# Substitutions in a minibinder against a DUF3168 protein

The target was a DUF3168 domain-containing protein from Sphingomonadaceae.

Target sequence: MMFADVAAEIALAFSGAGLGAYFDAEARWPGQPVTDDGGSIVTPGTPIVLPCSVQVDAVTEAMRGDADYRDRDVRLLVLRSTLGGDLDTDAVVQVLAGPHEGAWSLQSVSGDPMGVYWECRGRRA

Starting binder sequence: MSKKELLKKKKKVVKEAVEEFMDFVEYVEEKVGFNEDLKKLFKEFDKVYKKVMKSDDEDKFKEEVVKLQRVMTKMLLKMRTHYNEKMAAKQ

In silico complex, binder last:
Amino acid sequence: MMFADVAAEIALAFSGAGLGAYFDAEARWPGQPVTDDGGSIVTPGTPIVLPCSVQVDAVTEAMRGDADYRDRDVRLLVLRSTLGGDLDTDAVVQVLAGPHEGAWSLQSVSGDPMGVYWECRGRRA
Amino acid sequence: MSKKELLKKKKKVVKEAVEEFMDFVEYVEEKVGFNEDLKKLFKEFDKVYKKVMKSDDEDKFKEEVVKLQRVMTKMLLKMRTHYNEKMAAKQ
Repeated sequence: MMFADVAAEIALAFSGAGLGAYFDAEARWPGQPVTDDGGSIVTPGTPIVLPCSVQVDAVTEAMRGDADYRDRDVRLLVLRSTLGGDLDTDAVVQVLAGPHEGAWSLQSVSGDPMGVYWECRGRRA
Repeated sequence: MSKKELLKKKKKVVKEAVEEFMDFVEYVEEKVGFNEDLKKLFKEFDKVYKKVMKSDDEDKFKEEVVKLQRVMTKMLLKMRTHYNEKMAAKQ
């Protein structure tokens, strides 16, 4: 509550003014289509979209050691208090503006036990 | 609006955010004190904040604001660990 709320307020204040390391983003999960017994799509899936604030940073030494690491991977820090749900590798993080604008697939997601951020290794989708 | 006026407005946003951050820092320090890691981080924060506020160039200002946000986030994480350890020790 206390620490994550302060981090989120700082991120929101700076991002609202177009400043700093935090950017407006959306975590997007694909929807599940509804199919009949023959496998035909009856209802297309609707993506789940949650707004959030993210910081884009250089990968850690540990991330560079991952077997699937790529040279252009980034460290994404998603502030948990700005995201209305849990983050996992099924999501794509869409950064809405700035030098990191675009879709970022999540190659790894880990959280801290105090619930401040989700730490992700991101890759351009 | 001139570039100088825009920079001044952006500095006001930073200043207001830092003031709220500092109110919280002071609360945490009063409740549980600071360890040596936090004292070092606070010195780094102060140094970076001064550089942000002295910047006359938009590119330098943006670079220093990124550093400022990183050190503020690092401080929040370390203060949370320290605070929780001290509060747990009171049981």

Every structure and binding outcome here came from computation, and nothing was measured.

## Variant 1: A17L and V65A

A17L changed the binder's first helix and V65A its third. Neither old residue had assignable contacts, because the starting binder could not be placed reliably on the target. Introducing the pair gave much tighter predicted binding, and this variant became the parent sequence.

Leu17 lay against target Ala13 and Phe14, and Ala65 also met Phe14. A longer hydrophobic side chain on one helix and a shorter one on the other may have fitted the binder around that ring, though neither was tested alone.

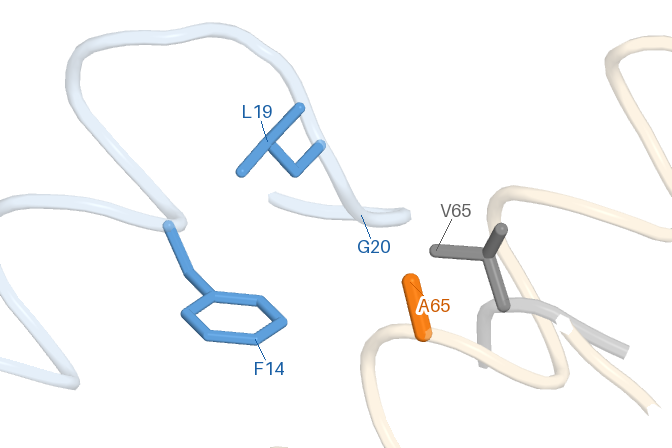
V65A near target Phe14, Leu19 and Gly20, with the old side chain gray, the new one orange and target residues blue. Dashes in these pictures mark polar contacts in a single prediction; the description keeps to bonds found in a majority of the models.

## Variant 2: L17K and R80Y

Binder Leu17 had covered target Ala13 and Phe14, while Arg80 touched target Phe3 and hydrogen-bonded to the backbone of Pro113. With L17K and R80Y engineered in, the binder was predicted to be a looser partner, so the parent sequence stayed.

Lys17 touched target Ile10 and Ala13 but left Phe14. Tyr80 met target Met1, Phe3, Pro113 and Met114 without the hydrogen bond. Placing a charge beside a nonpolar patch was a plausible cost of L17K.

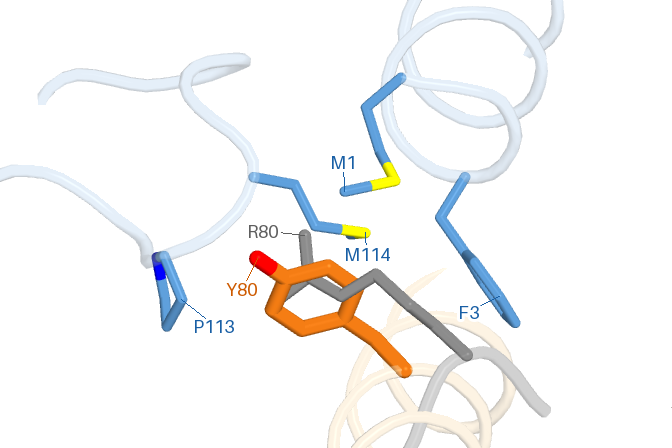
R80Y beside target Met1, Phe3, Pro113 and Met114.

## Variant 3: F61I and V66T

In the binder's third helix, Phe61 had rested on target Leu19, and Val66 on the loop residues Gly20, Ala21 and Tyr22. The F61I and V66T variant's predicted engagement with the target faded, and it was set aside.

Ile61 still reached Leu19, while Thr66 hydrogen-bonded to the Ala21 backbone. Binder Lys62, however, lost its own backbone hydrogen bond to Ala21, so the new bond may have been merely an exchange.

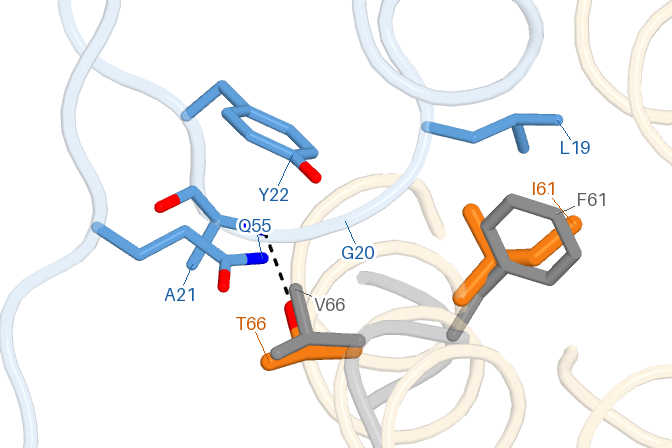
V66T and F61I with target Leu19, Gly20, Ala21, Tyr22 and Gln55.

## Variant 4: L76M and R80A

Binder Leu76 had sat against Val6 and Ala7 in a target helix, and Arg80 had bridged target Phe3 and the Pro113 backbone. With L76M and R80A, computed affinity appeared lower than that of the parent sequence, which was kept.

The binder shifted on the target. Met76 added Phe3 to its contacts, and Ala80 touched Phe3 and Met114 but had no side chain capable of hydrogen bonding. The binder's first helix also lost contacts with target Gly18 and Leu19, suggesting that the cost spread along the interface.

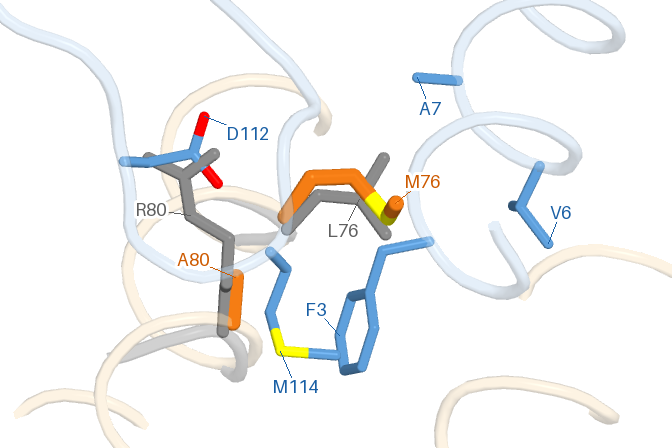
L76M and R80A near target Phe3, Val6, Ala7, Asp112 and Met114, with the old binder laid onto the new pose.

## Variant 5: L77M and R80W

Binder Leu77 had leaned on target Pro113 and Met114, beside the hydrogen bond from Arg80 to the Pro113 backbone. Introducing L77M and R80W loosened predicted binding, and neither was retained.

Met77 touched only Met114, and Trp80 touched Phe3 and Met114. Neither held Pro113, so a weaker grip on this target loop may have contributed.

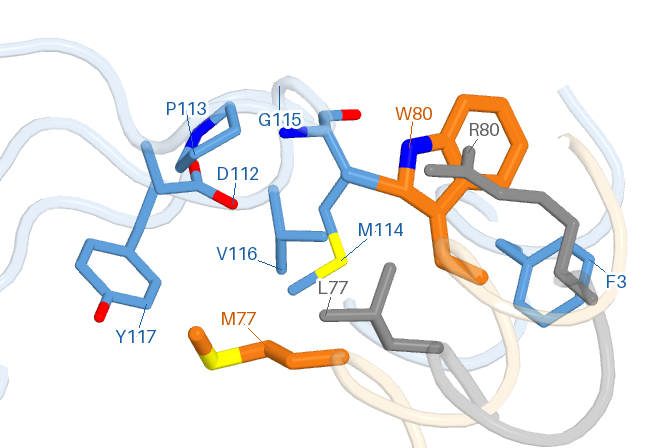
R80W and L77M with target Phe3 and the stretch from Asp112 to Tyr117.

## Variant 6: T73E and R80Y

Binder Thr73 had touched target Met114, and Arg80 still contacted Phe3 and Pro113. Once T73E and R80Y were built in, the target had a tighter predicted partner, which became the parent sequence.

Glu73 lay against target Tyr117 and hydrogen-bonded to it, as suits a carboxylate near a tyrosine hydroxyl. Tyr80 covered target Met1, Phe3 and Met114. R80Y had now appeared with opposite outcomes, which pointed to its companions: L17K was probably harmful, T73E helpful, or both.

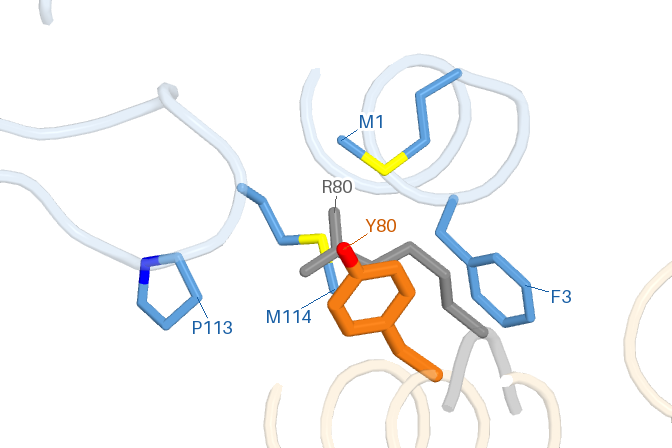
R80Y among target Met1, Phe3, Pro113 and Met114.

## Variant 7: K10Q and L76I

Binder Lys10 had hydrogen-bonded to the target's Gly18 backbone and touched Leu19, while Leu76 now met target Phe3, Val6 and Ala7. Modelled engagement weakened with K10Q and L76I, leaving the parent sequence in place.

Gln10 bonded to the backbone of target Ala17 instead, and Ile76 added target Ile10 and Met114. Despite that wider reach, binder Gln69 lost its hydrogen bonds to target Tyr22 and Tyr117. Other bonds formed nearby, but the rearranged polar network may have been less favorable.

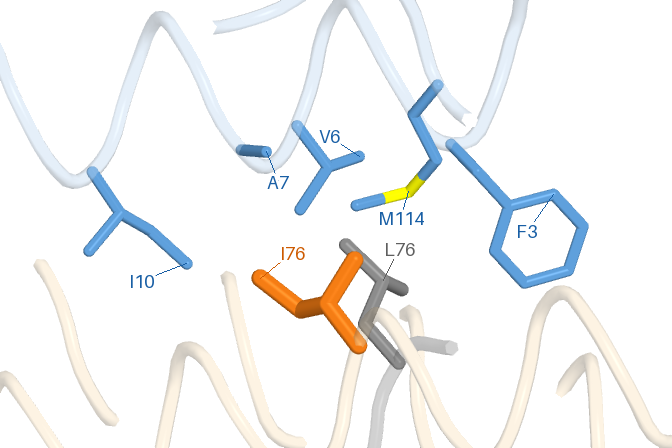
L76I with target Phe3, Val6, Ala7, Ile10 and Met114.

## Variant 8: A65L and R70V

Binder Ala65 had only grazed target Phe14 and Leu19. Arg70 had hydrogen-bonded to Gln55 and formed a salt bridge with Asp57, both on a target strand. With A65L and R70V, predicted affinity was far below that of the parent sequence, and the pair was dropped.

Leu65 reached Phe14, Leu19 and Ala21, but binder Lys10 and Phe61 lost Leu19, possibly through crowding. Val70 rested against Asp57 with no means of pairing with its charge, another likely cost.

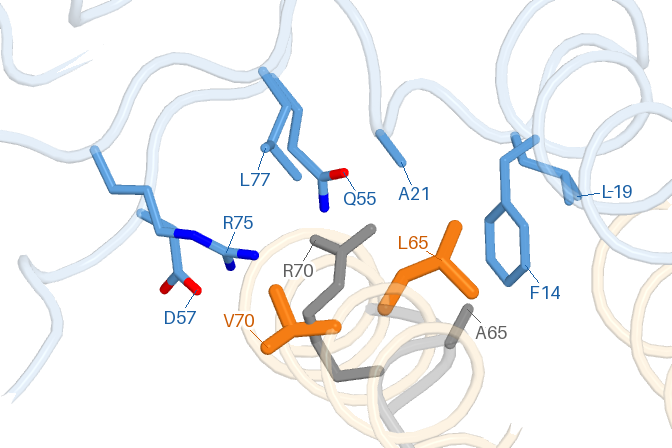
R70V and A65L with target Phe14, Leu19, Ala21, Gln55, Asp57, Arg75 and Leu77.

## Variant 9: V66A and R70K

Binder Val66 had lain on target Gly20 and Ala21, with Arg70 holding Gln55 and Asp57. Introducing V66A and R70K tightened predicted binding, and both entered the parent sequence.

Lys70 preserved the hydrogen bond and the salt bridge, while Ala66 touched only Gly20. Binder Ala65 settled against target Leu19, and Lys10 moved its hydrogen bond to the backbone of target Ala17. Less bulk at position 66 may have eased the fit against the loop, although the contacts did not clearly explain the gain.

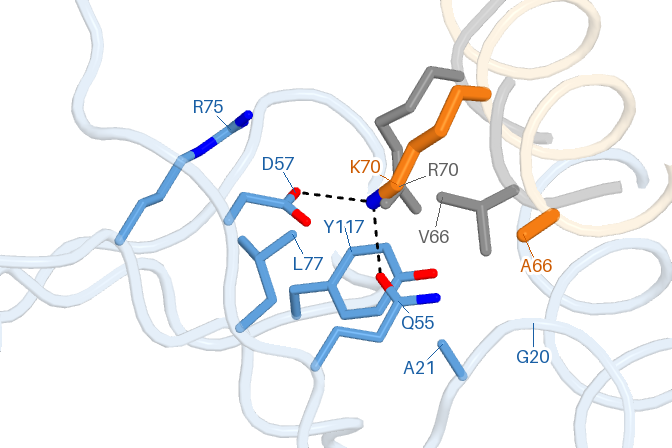
R70K and V66A with target Gly20, Ala21, Gln55, Asp57, Arg75, Leu77 and Tyr117.

## Variant 10: F24L and Y83Q

Binder Phe24 had covered target Met2, Phe3 and Val6, and Tyr83 had shared Met2 and Phe3. Engineering in F24L and Y83Q made a much looser predicted partner, which was discarded.

Leu24 kept Phe3 and Val6, and Gln83 kept Phe3, but both lost Met2, as did binder Tyr27. The broad aromatic rings had probably helped enclose the target's hydrophobic amino terminus.

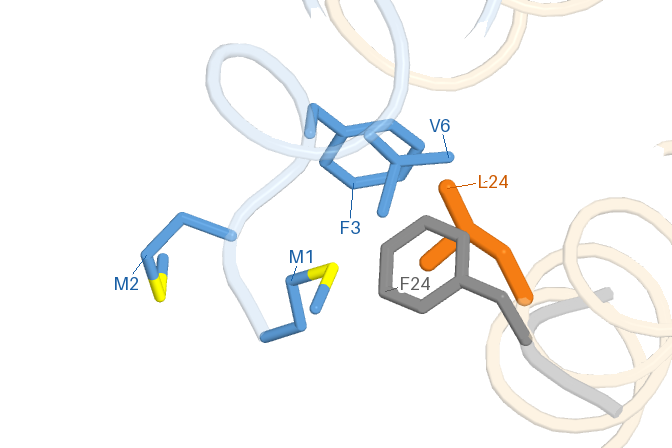
F24L near target Met1, Met2, Phe3 and Val6.

## Variant 11: M79W and Y83I

Binder Met79 had just brushed target Phe3, while Tyr83 lay against Met2 and Phe3. With M79W and Y83I, predicted engagement faded sharply, and the parent sequence stood.

No dependable complex emerged, so new contacts could not be read. Tryptophan may have been too bulky at 79, or isoleucine a poor replacement for the ring at 83.

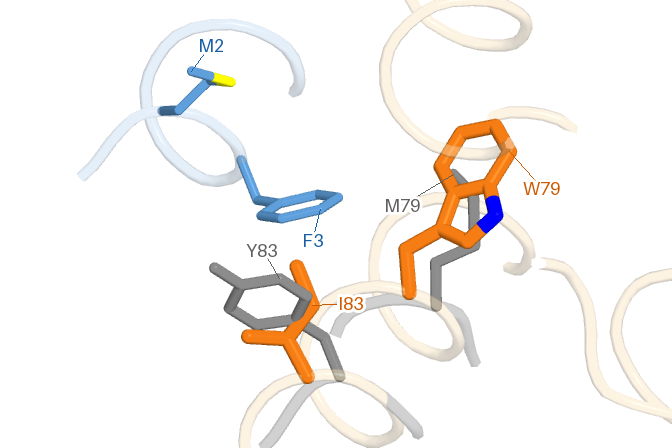
Y83I and M79W with target Met2 and Phe3.

## Variant 12: L76F and Y83M

Binder Leu76 had fitted against target Phe3, Val6 and Ala7, and Tyr83 against Met2 and Phe3. With L76F and Y83M, modelled affinity seemed far lower than that of the parent sequence, so neither was adopted.

The binder's placement was again uncertain. Phenylalanine might have crowded the target helix, but every variant that removed Tyr83 had fared very poorly, so either substitution could have been responsible.

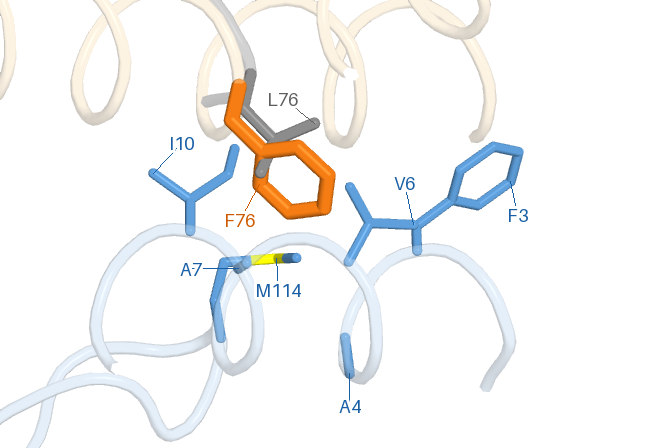
L76F with target Phe3, Ala4, Val6, Ala7, Ile10 and Met114.

## Variant 13: L68A and M79L

Binder Leu68 had pressed against target Phe14, and Met79 had lightly touched Phe3. Introducing L68A and M79L produced much looser predicted binding, and the parent sequence remained.

Ala68 made no consistent target contact, whereas Leu79 skimmed Phe3 as methionine had. Binder Lys10 also lost its hydrogen bond to target Ala17. Uncovering Phe14 seemed the likelier cause, though it was not isolated.

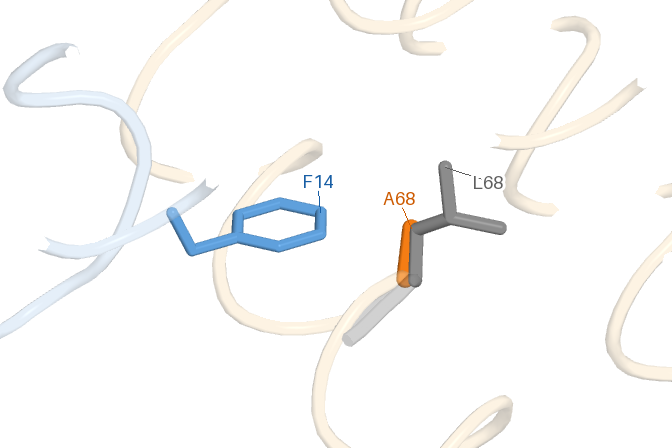
L68A beside target Phe14.

## Variant 14: K70N and Y80F

Binder Lys70 had bonded to target Gln55 and Asp57, and Tyr80 had rested on Phe3 and Met114. The binder carrying K70N and Y80F was predicted to be a far looser partner and was not taken forward.

Phe80 kept the same neighbors, but the short, neutral Asn70 scarcely reached Gln55 or Asp57. Binder Gln69 also lost its hydrogen bond to target Tyr117. As with R70V, losing the salt bridge was a likely cause, although the tyrosine hydroxyl may also have mattered.

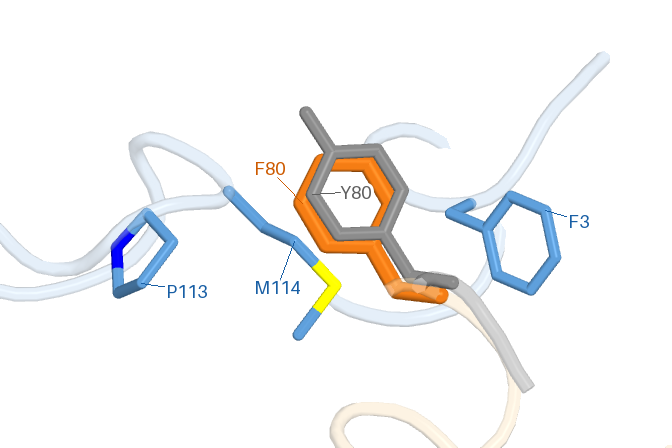
Y80F with target Phe3, Pro113 and Met114.

## Variant 15: K62Y and L76Y

Binder Lys62 had made only glancing contact with target Gly18 and Leu19, while Leu76 sat against Phe3, Val6 and Ala7. Computed engagement fell steeply with K62Y and L76Y, and both were rejected.

The variant had no trustworthy position on the target. Together with L76F, this suggested too little room for a ring at 76, though an effect of Tyr62 could not be excluded.

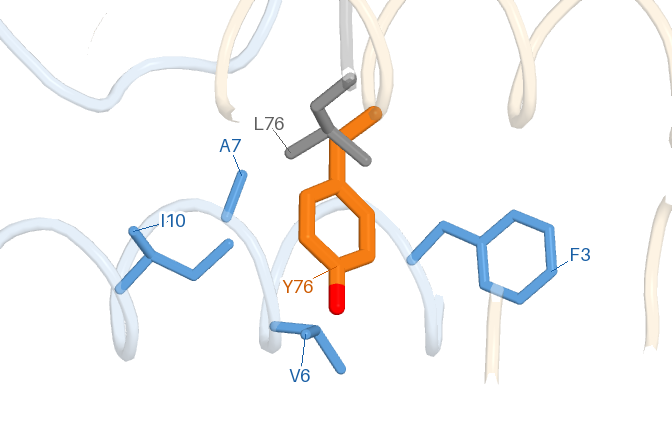
L76Y near target Phe3, Val6, Ala7 and Ile10.

## Variant 16: A65W and Q69E

Binder Ala65 had touched target Leu19, while Gln69 lay on Phe14 and hydrogen-bonded to Tyr22 and Tyr117. With A65W and Q69E, predicted affinity appeared far lower, and the parent sequence was unchanged.

No reliable binding arrangement was found. Tryptophan probably overfilled a space suited to alanine, and glutamate may have buried a charge beside Phe14 while removing glutamine's hydrogen-bond donor.

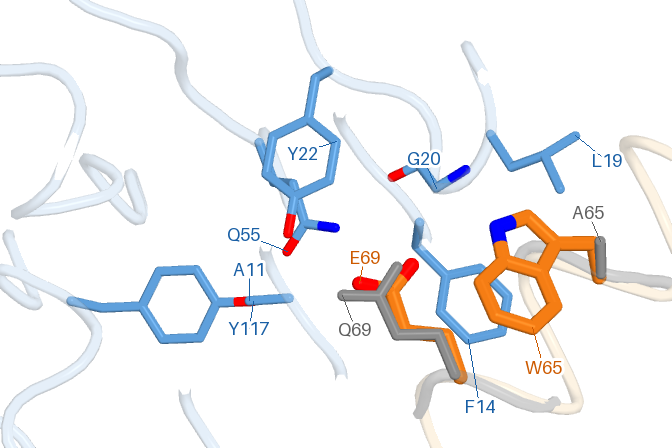
Q69E and A65W with target Ala11, Phe14, Leu19, Gly20, Tyr22, Gln55 and Tyr117, the variant laid onto the earlier design's pose.

## What this target wants from a binder

Variant 9 was the best overall, combining A17L, V65A, V66A, R70K, T73E and R80Y. Its interface was confidently modelled, and its predicted binding was far better than at the start.

Final binder sequence: MSKKELLKKKKKVVKELVEEFMDFVEYVEEKVGFNEDLKKLFKEFDKVYKKVMKSDDEDKFKEEAAKLQKVMEKMLLKMYTHYNEKMAAKQ

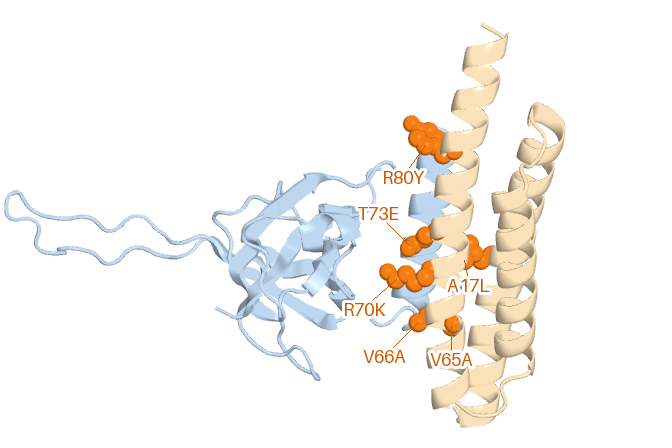
The final complex, with the target pale blue, the binder pale orange and side chains that differ from the start as orange spheres.

The predictions favored broad hydrophobic coverage of the target helix running from Met2 to Phe14. Binder Phe24, Tyr80 and Tyr83 supplied aromatic rings around target Phe3, and Leu76 fitted against Val6 and Ala7. Binder Leu17, Leu68 and Met72 surrounded target Phe14. Beside target Leu19 and Gly20, small residues were preferred at binder positions 65 and 66.

The favored polar contacts came from a long, positive side chain at binder position 70 for target Gln55 and Asp57, glutamine at 69 for Tyr22 and Tyr117, and glutamate at 73 for Tyr117.

The predictions argued against a charge at binder position 17, bulk at 65, rings at 76, a short neutral residue at 70, and trimming Phe24, Leu68 or Tyr83. Because substitutions always came in pairs, each preference remained an inference.